The target was a carboxymuconolactone decarboxylase-like domain-containing protein from Bacteroidota. Its site was mostly helical, with adjoining loops, and presented both hydrophobic and polar side chains. The binder was a 126-residue nanobody (VHH).

Target sequence: MARLKALNPEEATGKTKELFDVVNSKMGMVPNMMRTMGNSPAALNAYLGFNAALNSASIGGRLGELIALTVAGENGCNYCNSAHSYIGDKIGLDAAAIEQARSGTSADPKINAALVFVKAILNSRGHVSDTAFEDIKAAGYNDTQIVEIVAKVSLSIYTNYLNIVAGTDIDFPKLTPIQKN

Starting binder sequence: EVQLVESGGGVVQPGGSLRLSCAASGFTIDRYNMHWVRQAPGKGPEWVSSIKALFDATLYADSVKGRFTISRDNSKNTLYLQMNSLRPEDTALYYCARTNPFYGFYRSDLDEIDYSSQGTLVTVSS

A model of the two together, with the target as the first chain:
């Protein structure tokens, strides 16, 4: 169960209310992760800014979600798995792609190379081998994209660690077999 | 080719009702945030209502809460705005618009519209 309070958006004041209003405007509700993170307005503000900046990253939203799924799988973050599975479905990732990414793989060889690199970062705490670094470049990722992959991994670690430490209650819908395309 | 085509505008007396429709093609309407925006003569655009792809959440401007209802019919790929208890100040050009359902958390929803319809005129007068 939750170890940190998920603040009530209806009772929030000051900077916390301002940030919850931003989240509500974009999503139509304030997820438990942001209600929990909002115990520190500074932390929530930093997350929202970092997330917003990466939306324009050249690696794109699809790879960004697959990276998030791989990081969540490696860290065992159930909240993060549920959230990114739901979001991934909404941006058009099929169920097979989502399931493969949770295990750090992809049927697309270029994407798979990125997810292998993501696992290398996680397992080495950034001390990736020369071979791993050569492999990501050989797969066609340039310096900009490598930086963006590292940034997305770091953002995902932050949300994973927060949700794991906090025991955040899952409030994203599960994917179901009856969902129609 | 993404297209949004609205209909249902017209002239109505105060207290009347009108239903706007926005038919979408080239994308699946429930995968995007959909919005109604209006522009009164001599004024800038004013956000009216949204329906979010995530959670099917609906949001309304204070000026229309309790009178307007946004909805969508996924089988017809169509967005609706039911407008009840219309007032002269509701007179405007109404258009529908689309934004990315999971986007940055900064304000700029109007700046992030990627497609919008041309607009249908709603006139509320005696």
């Amino acid at each position: 169960m939750a170890r940190l309070k998920a603040l009530n958006p209806e009772e929030a004041t000051g900077k916390t209310k301002e940030l919850f209003d931003v989240v509500n405007s974009k999503m139509g509700m304030v997820p438990n992760m942001m209600r929990t993170m909002g115990n520190s307005p500074a932390a929530l503000n930093a997350y929202l800014g970092f997330n917003a900046a990466l939306n324009s990253a050249s690696i794109g939203g699809r790879l960004g979600e697959l990276i998030a799924l791989t990081v969540a799988g490696e860290n065992g973050c159930n909240y993060c798995n549920s959230a990114h599975s739901y979001i991934g479905d909404k941006i058009g990732l099929d169920a097979a792609a989502i399931e493969q990414a949770r295990s750090g793989t992809s049927a697309d060889p270029k994407i798979n190379a990125a997810l292998v690199f993501v696992k290398a970062i996680l397992n080495s705490r950034g001390h990736v081998s020369d071979t791993a670094f050569e492999d990501i470049k050989a797969a066609g990722y340039n310096d900009t994209q490598i930086v963006e992959i590292v940034a997305k991994v770091s953002l995902s670690i932050y949300t994973n660690y927060l949700n794991i430490v906090a025991g955040t209650d899952i409030d994203f819908p599960k994917l179901t077999p009856i969902q129609k395309n | 080719e993404v297209q949004l085509v609205e209909s249902g505008g017209g002239v109505v007396q105060p207290g009347g009702s009108l239903r706007l429709s926005c038919a979408a093609s080239g994308f699946t309407i429930d995968r995007y945030n959909m919005h109604w925006v209006r522009q009164a003569p001599g004024k800038g655009p004013e956000w009216v209502s949204s329906i979010k792809a995530l959670f099917d959440a609906t949001l309304y401007a204070d000026s229309v809460k309790g009178r307007f209802t946004i909805s969508r019919d996924n089988s017809k790929n169509t967005l609706y705005l039911q407008m009840n208890s219309l007032r002269p100040e509701d007179t405007a050009l109404y258009y529908c618009a689309r934004t990315n359902p999971f986007y940055g958390f900064y304000r700029s929803d109007l700046d992030e519209i990627d497609y919008s319809s041309q607009g249908t005129l709603v006139t509320v007068s005696s």

All structures and outcomes here were computed predictions, untested by experiment. Residues were numbered sequentially along each chain, not by an antibody scheme. Each variant carried one substitution and was compared with the reference, the best design up to that point.

The predicted call for Y106G, in the binder's CDR3, was that binding stayed about flat. The tyrosine had rested against target G49, whereas glycine only grazed target V22. The ring apparently contributed little, and the starting design remained the reference.

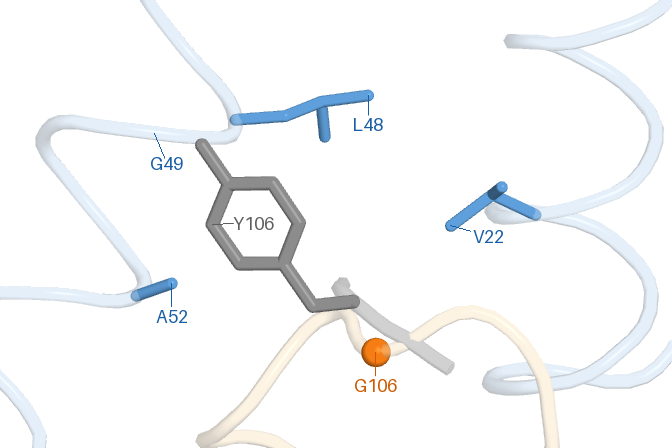
Y106G is shown with the old side chain in gray, the new residue in orange, and target V22, L48, G49 and A52 in blue. Only one of the repeated predictions is pictured each time, with dashes for its possible hydrogen bonds; the text counts only contacts that most of the models share.

Were the binder to take on A57W, in CDR2, the expected result would be a large loss of binding. Alanine had sat against G28 in a target loop, and the variant could not be placed reliably. So close to the target backbone, there was probably no room for an indole.

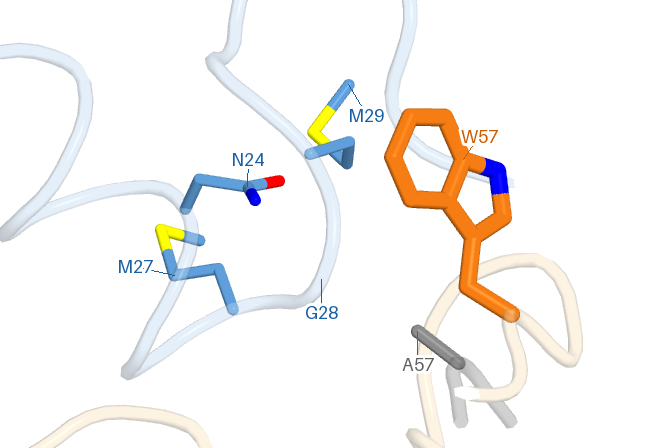
A57W is shown with target N24, M27, G28 and M29.

Predicted affinity following Y106S was roughly maintained. Serine gave up the packing on target G49 and only brushed target V22 and K26, again suggesting that the ring was dispensable. The substitution was not kept.

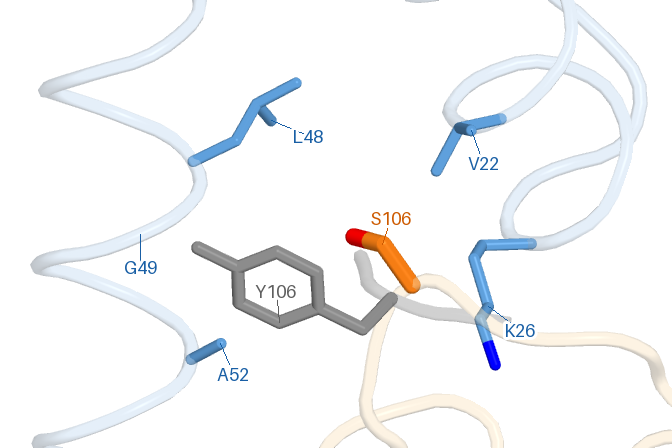
Y106S is shown with target V22, K26, L48, G49 and A52.

According to the prediction, L54K made the binder far worse at holding the target. Leucine had lain against target Y86 and K90, and no dependable complex emerged with lysine. Replacing a hydrophobic contact with a positive charge beside target K90 was a likely cause.

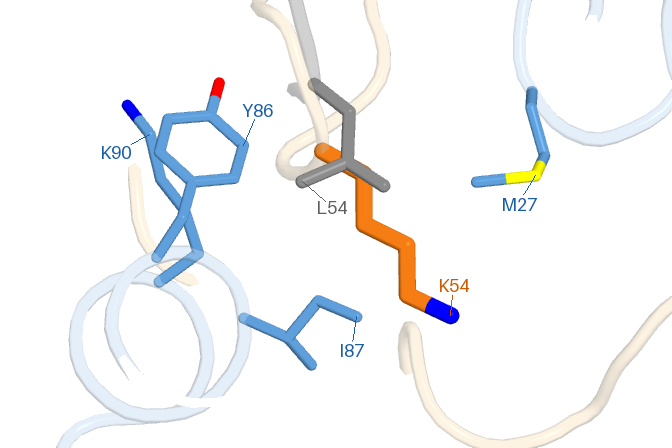
L54K is shown with target M27, Y86, I87 and K90.

For A53K, the computed call was that binding went down. The alanine backbone had hydrogen-bonded to target K90, while the variant's placement was uncertain. Lysine retains the same backbone groups, so its added length or its charge was the more plausible problem.

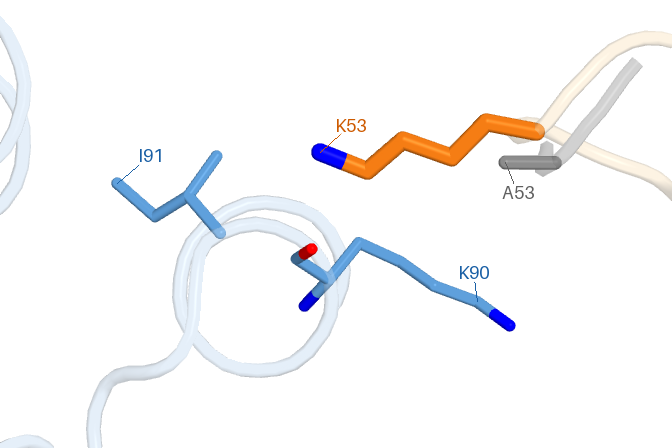
A53K is shown with target K90 and I91.

With K52E, the modelled result was a large loss of binding. Lysine had hydrogen-bonded to the backbone of target S25 and stretched along target K26, M27 and G28. The variant had no trustworthy binding geometry. Backbone carbonyls exposed at the end of a helix suit a positive hydrogen-bond donor, a role that glutamate presumably could not fill.

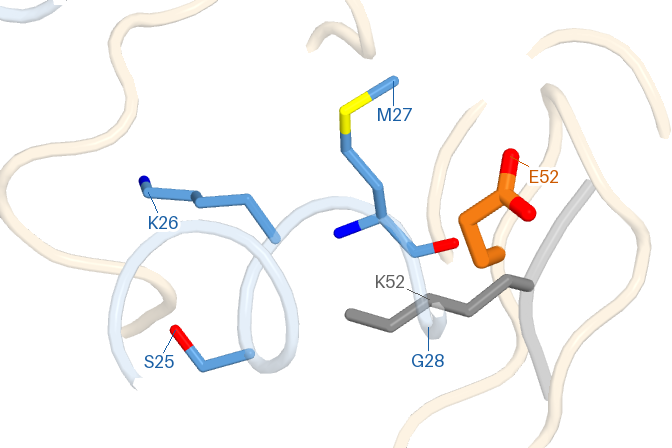
K52E is shown with target S25, K26, M27 and G28.

Predicted affinity following Y103G increased. Tyrosine had only skimmed target N51 and N55, and glycine stayed in marginal contact with N55. The gains lay elsewhere: binder R31 met target K90, binder K52 added a hydrogen bond to the backbone of target K26, and binder Y106 reached target V22. Removing an underused ring may have let the loops settle closer. This variant became the reference.

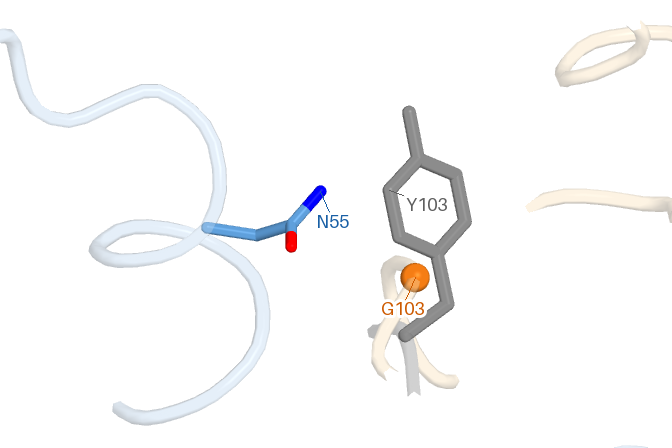
Y103G is shown with target N55.

In the prediction, F102L made the binder better at holding the target. Phenylalanine had leaned on target I87 and I91. Leucine kept I91, reached target G61 and made a backbone hydrogen bond to target N55, although binder R31 lost its packing on target K90. The smaller, branched side chain seemed to fit better among these helices, and it was carried forward.

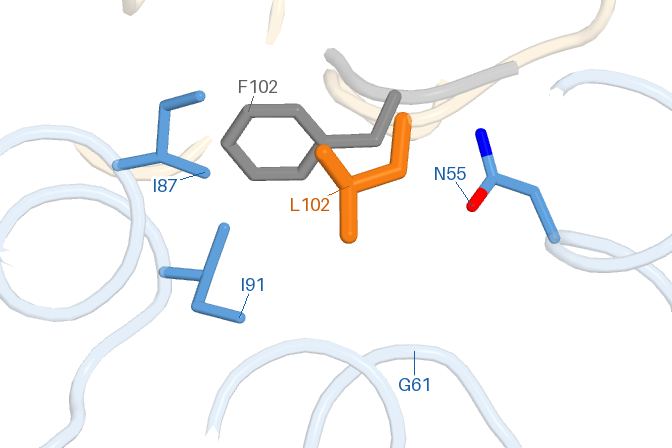
F102L is shown with target N55, G61, I87 and I91.

The predicted call for P101V was that binding went up. Proline had scarcely reached target I91, whereas valine packed against it, a hydrophobic pairing that probably explained the gain. Next door, binder L102 exchanged its backbone hydrogen bond to target N55 for packing on that residue. P101V joined Y103G and F102L in the reference.

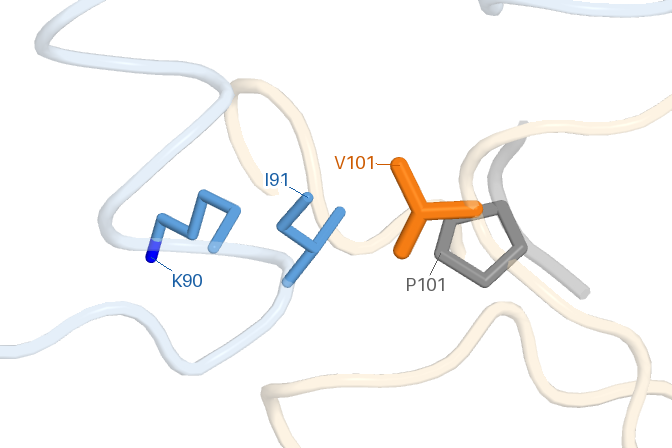
P101V is shown with target K90 and I91.

Were the binder to adopt L59W, a large loss of binding would be expected. Leucine had covered target S25 and G28, and tryptophan extended this to target N24, while binder F55 gained target P173. However, binder K52 lost both its hydrogen bond and its packing with target K26, and binder L54 lost target I87. The large ring appeared to make its contacts at the expense of more useful ones.

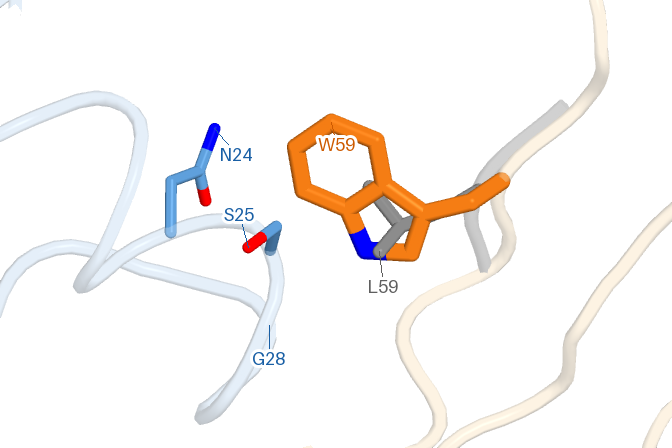
L59W is shown with target N24, S25 and G28.

Computed affinity following A57L decreased sharply. Leucine retained alanine's contact with target G28 and added target M29, so the contacts alone did not explain the drop. Together with A57W, it suggested that this position had room for only a small side chain.

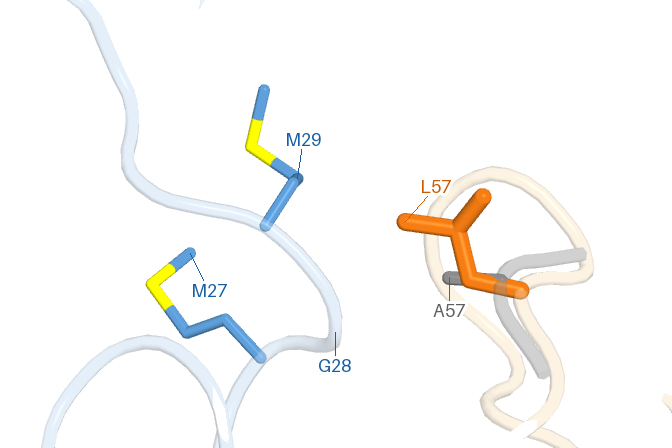
A57L is shown with target M27, G28 and M29.

According to the prediction, L59H left the binder worse at holding the target. Histidine stayed on target S25 and hydrogen-bonded to the backbone of target N24, but let go of target G28. Binder F55 and L102 gained target P173 and E65, respectively. As with L59W, binder K52 lost its hydrogen bond to target K26, suggesting that leucine better preserved the arrangement at this helix end.

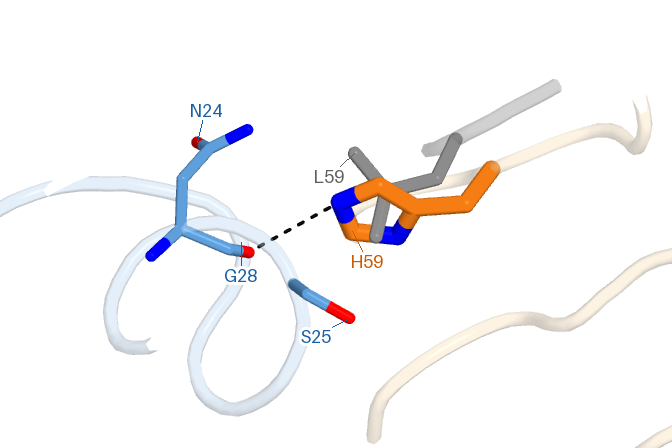
L59H is shown with target N24, S25 and G28.

For V101Y, the modelled call was that binding fell steeply. Tyrosine reached target I87 as well as I91, and the backbones of binder A53 and L102 gained hydrogen bonds to target K90 and N55, respectively. Yet L102 lost its packing on target N55, G61 and I91. The ring probably crowded its neighbour out of place.

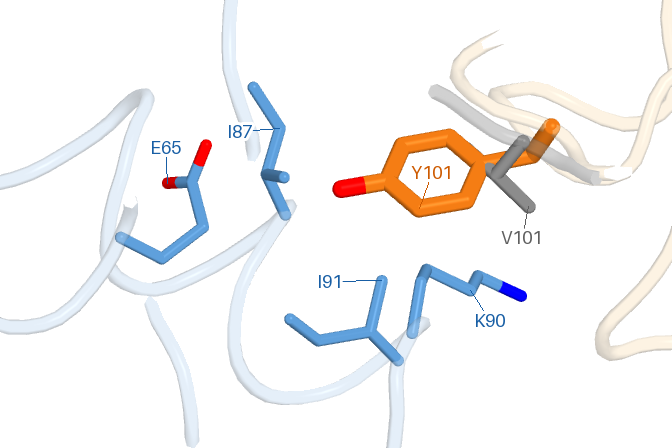
V101Y is shown with target E65, I87, K90 and I91.

With Y106N, the expected result was essentially no change in binding. In this reference, tyrosine lay against target L19, V22, L48 and G49 and hydrogen-bonded to target N45. Asparagine merely grazed target A52, and binder L102 came off target N55. The contacts did not explain this tolerance, though it matched the glycine and serine variants. Tyrosine was retained.

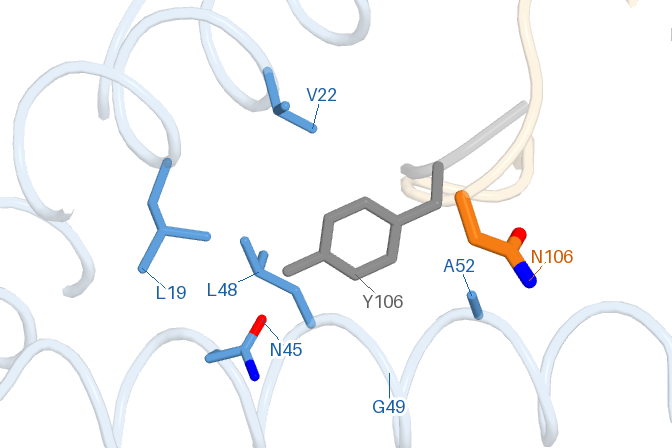
Y106N is shown with target L19, V22, N45, L48, G49 and A52.

Predicted affinity following D30E, in CDR1, was about maintained. Aspartate had made only glancing contact with target K90, and glutamate found no consistent partner. Binder L102 again lost its packing on target N55. A swap that preserved charge at the rim seemed to matter little, and the reference stood.

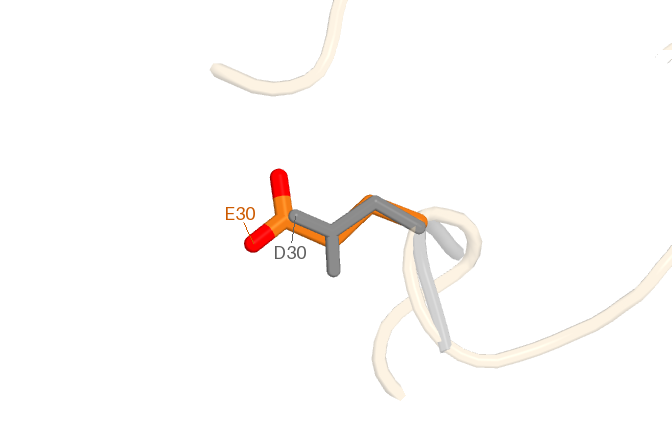
D30E is shown, with no target residue near enough to be drawn.

As modelled, F105L made the binder much worse at holding the target. Phenylalanine had nestled among target V22, V23, K26, M27, L48 and N51, of which leucine kept only K26 and L48. Binder L59 also lost target G28, and binder Y106 lost target G49. Leucine was likely too small to fill this largely hydrophobic space between helices.

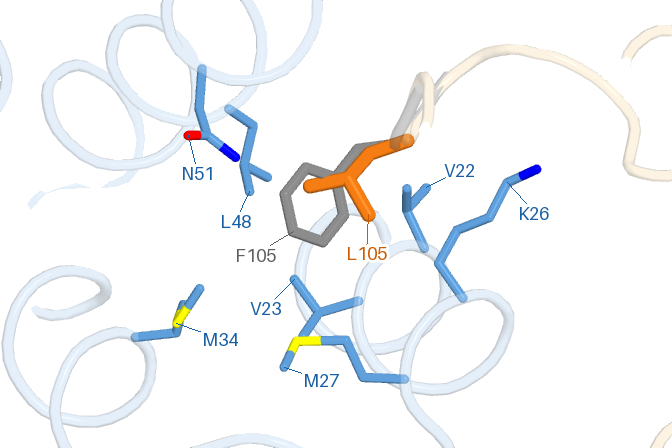
F105L is shown with target V22, V23, K26, M27, M34, L48 and N51.

The computed call for E112W was that binding went far down. Glutamate had formed a salt bridge with target K26, whereas tryptophan only brushed target S56. Binder L102 lost target N55 too, but that had also happened in neutral variants, making the missing charge pair the likelier cause.

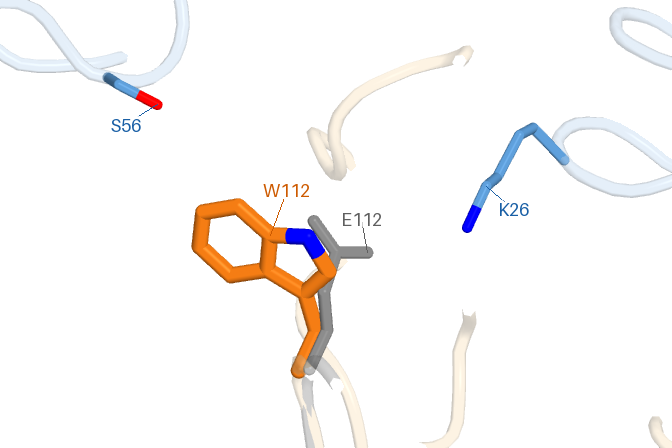
E112W is shown with target K26 and S56.

Were the binder to take on R31P, the predicted result would be a loss of binding. In this reference, arginine lay along target K90 and G92. Proline hardly reached K90, and binder L102 slipped off target N55. Shorter reach or a more constrained CDR1 backbone could have been responsible.

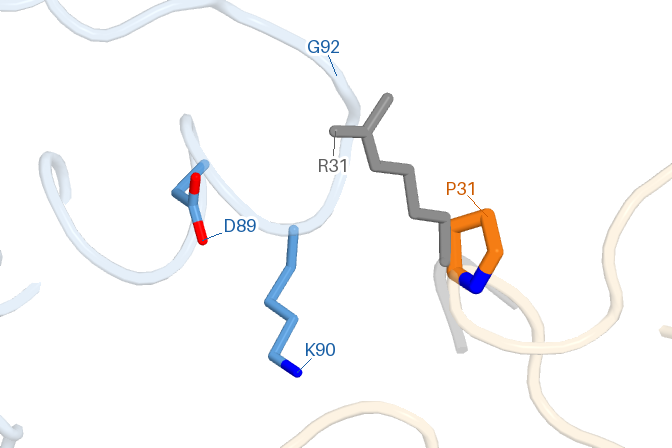
R31P is shown with target D89, K90 and G92.

The best design overall carried P101V, F102L and Y103G. It was predicted to bind far better than the start, with a confidently modelled interface.

Final binder sequence: EVQLVESGGGVVQPGGSLRLSCAASGFTIDRYNMHWVRQAPGKGPEWVSSIKALFDATLYADSVKGRFTISRDNSKNTLYLQMNSLRPEDTALYYCARTNVLGGFYRSDLDEIDYSSQGTLVTVSS

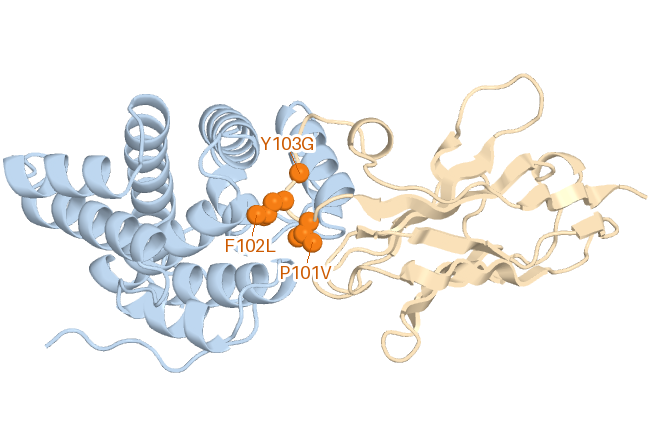
The whole final complex is shown with the target in pale blue, the binder in pale orange, and the P101V, F102L and Y103G positions as orange spheres.

Against this target, the predictions favored an aromatic F105 in the binder to fill the space around target V22, V23, M27 and L48. Earlier in CDR3 they preferred compact residues to aromatic rings: V101 and L102 against target I91, followed by G103. Target K26 was the polar hub, forming salt bridges with binder D109 and E112 and hydrogen bonds with the backbones of binder G104 and R107. Of those binder positions only 112 was varied, and there the acidic side chain was favored.

In and around CDR2, the predictions favored a positive donor, K52, at the backbone of target S25 and K26, a hydrophobic L54 against target Y86 and I87, a small A57 at target G28, and leucine at 59. Binder F55, never varied, lay against target M29, Y86 and F172. In CDR1, the long R31 was preferred to proline.

Binder positions 30 and 106 tolerated the substitutions tried, even though Y106 looked well engaged. The changes to avoid in the binder, by these predictions, were lysine at 53 or 54 near target K90, charge reversal at 52, bulk at 57, aromatic rings at 59 or 101, a smaller side chain at 105, and loss of the salt bridge at 112.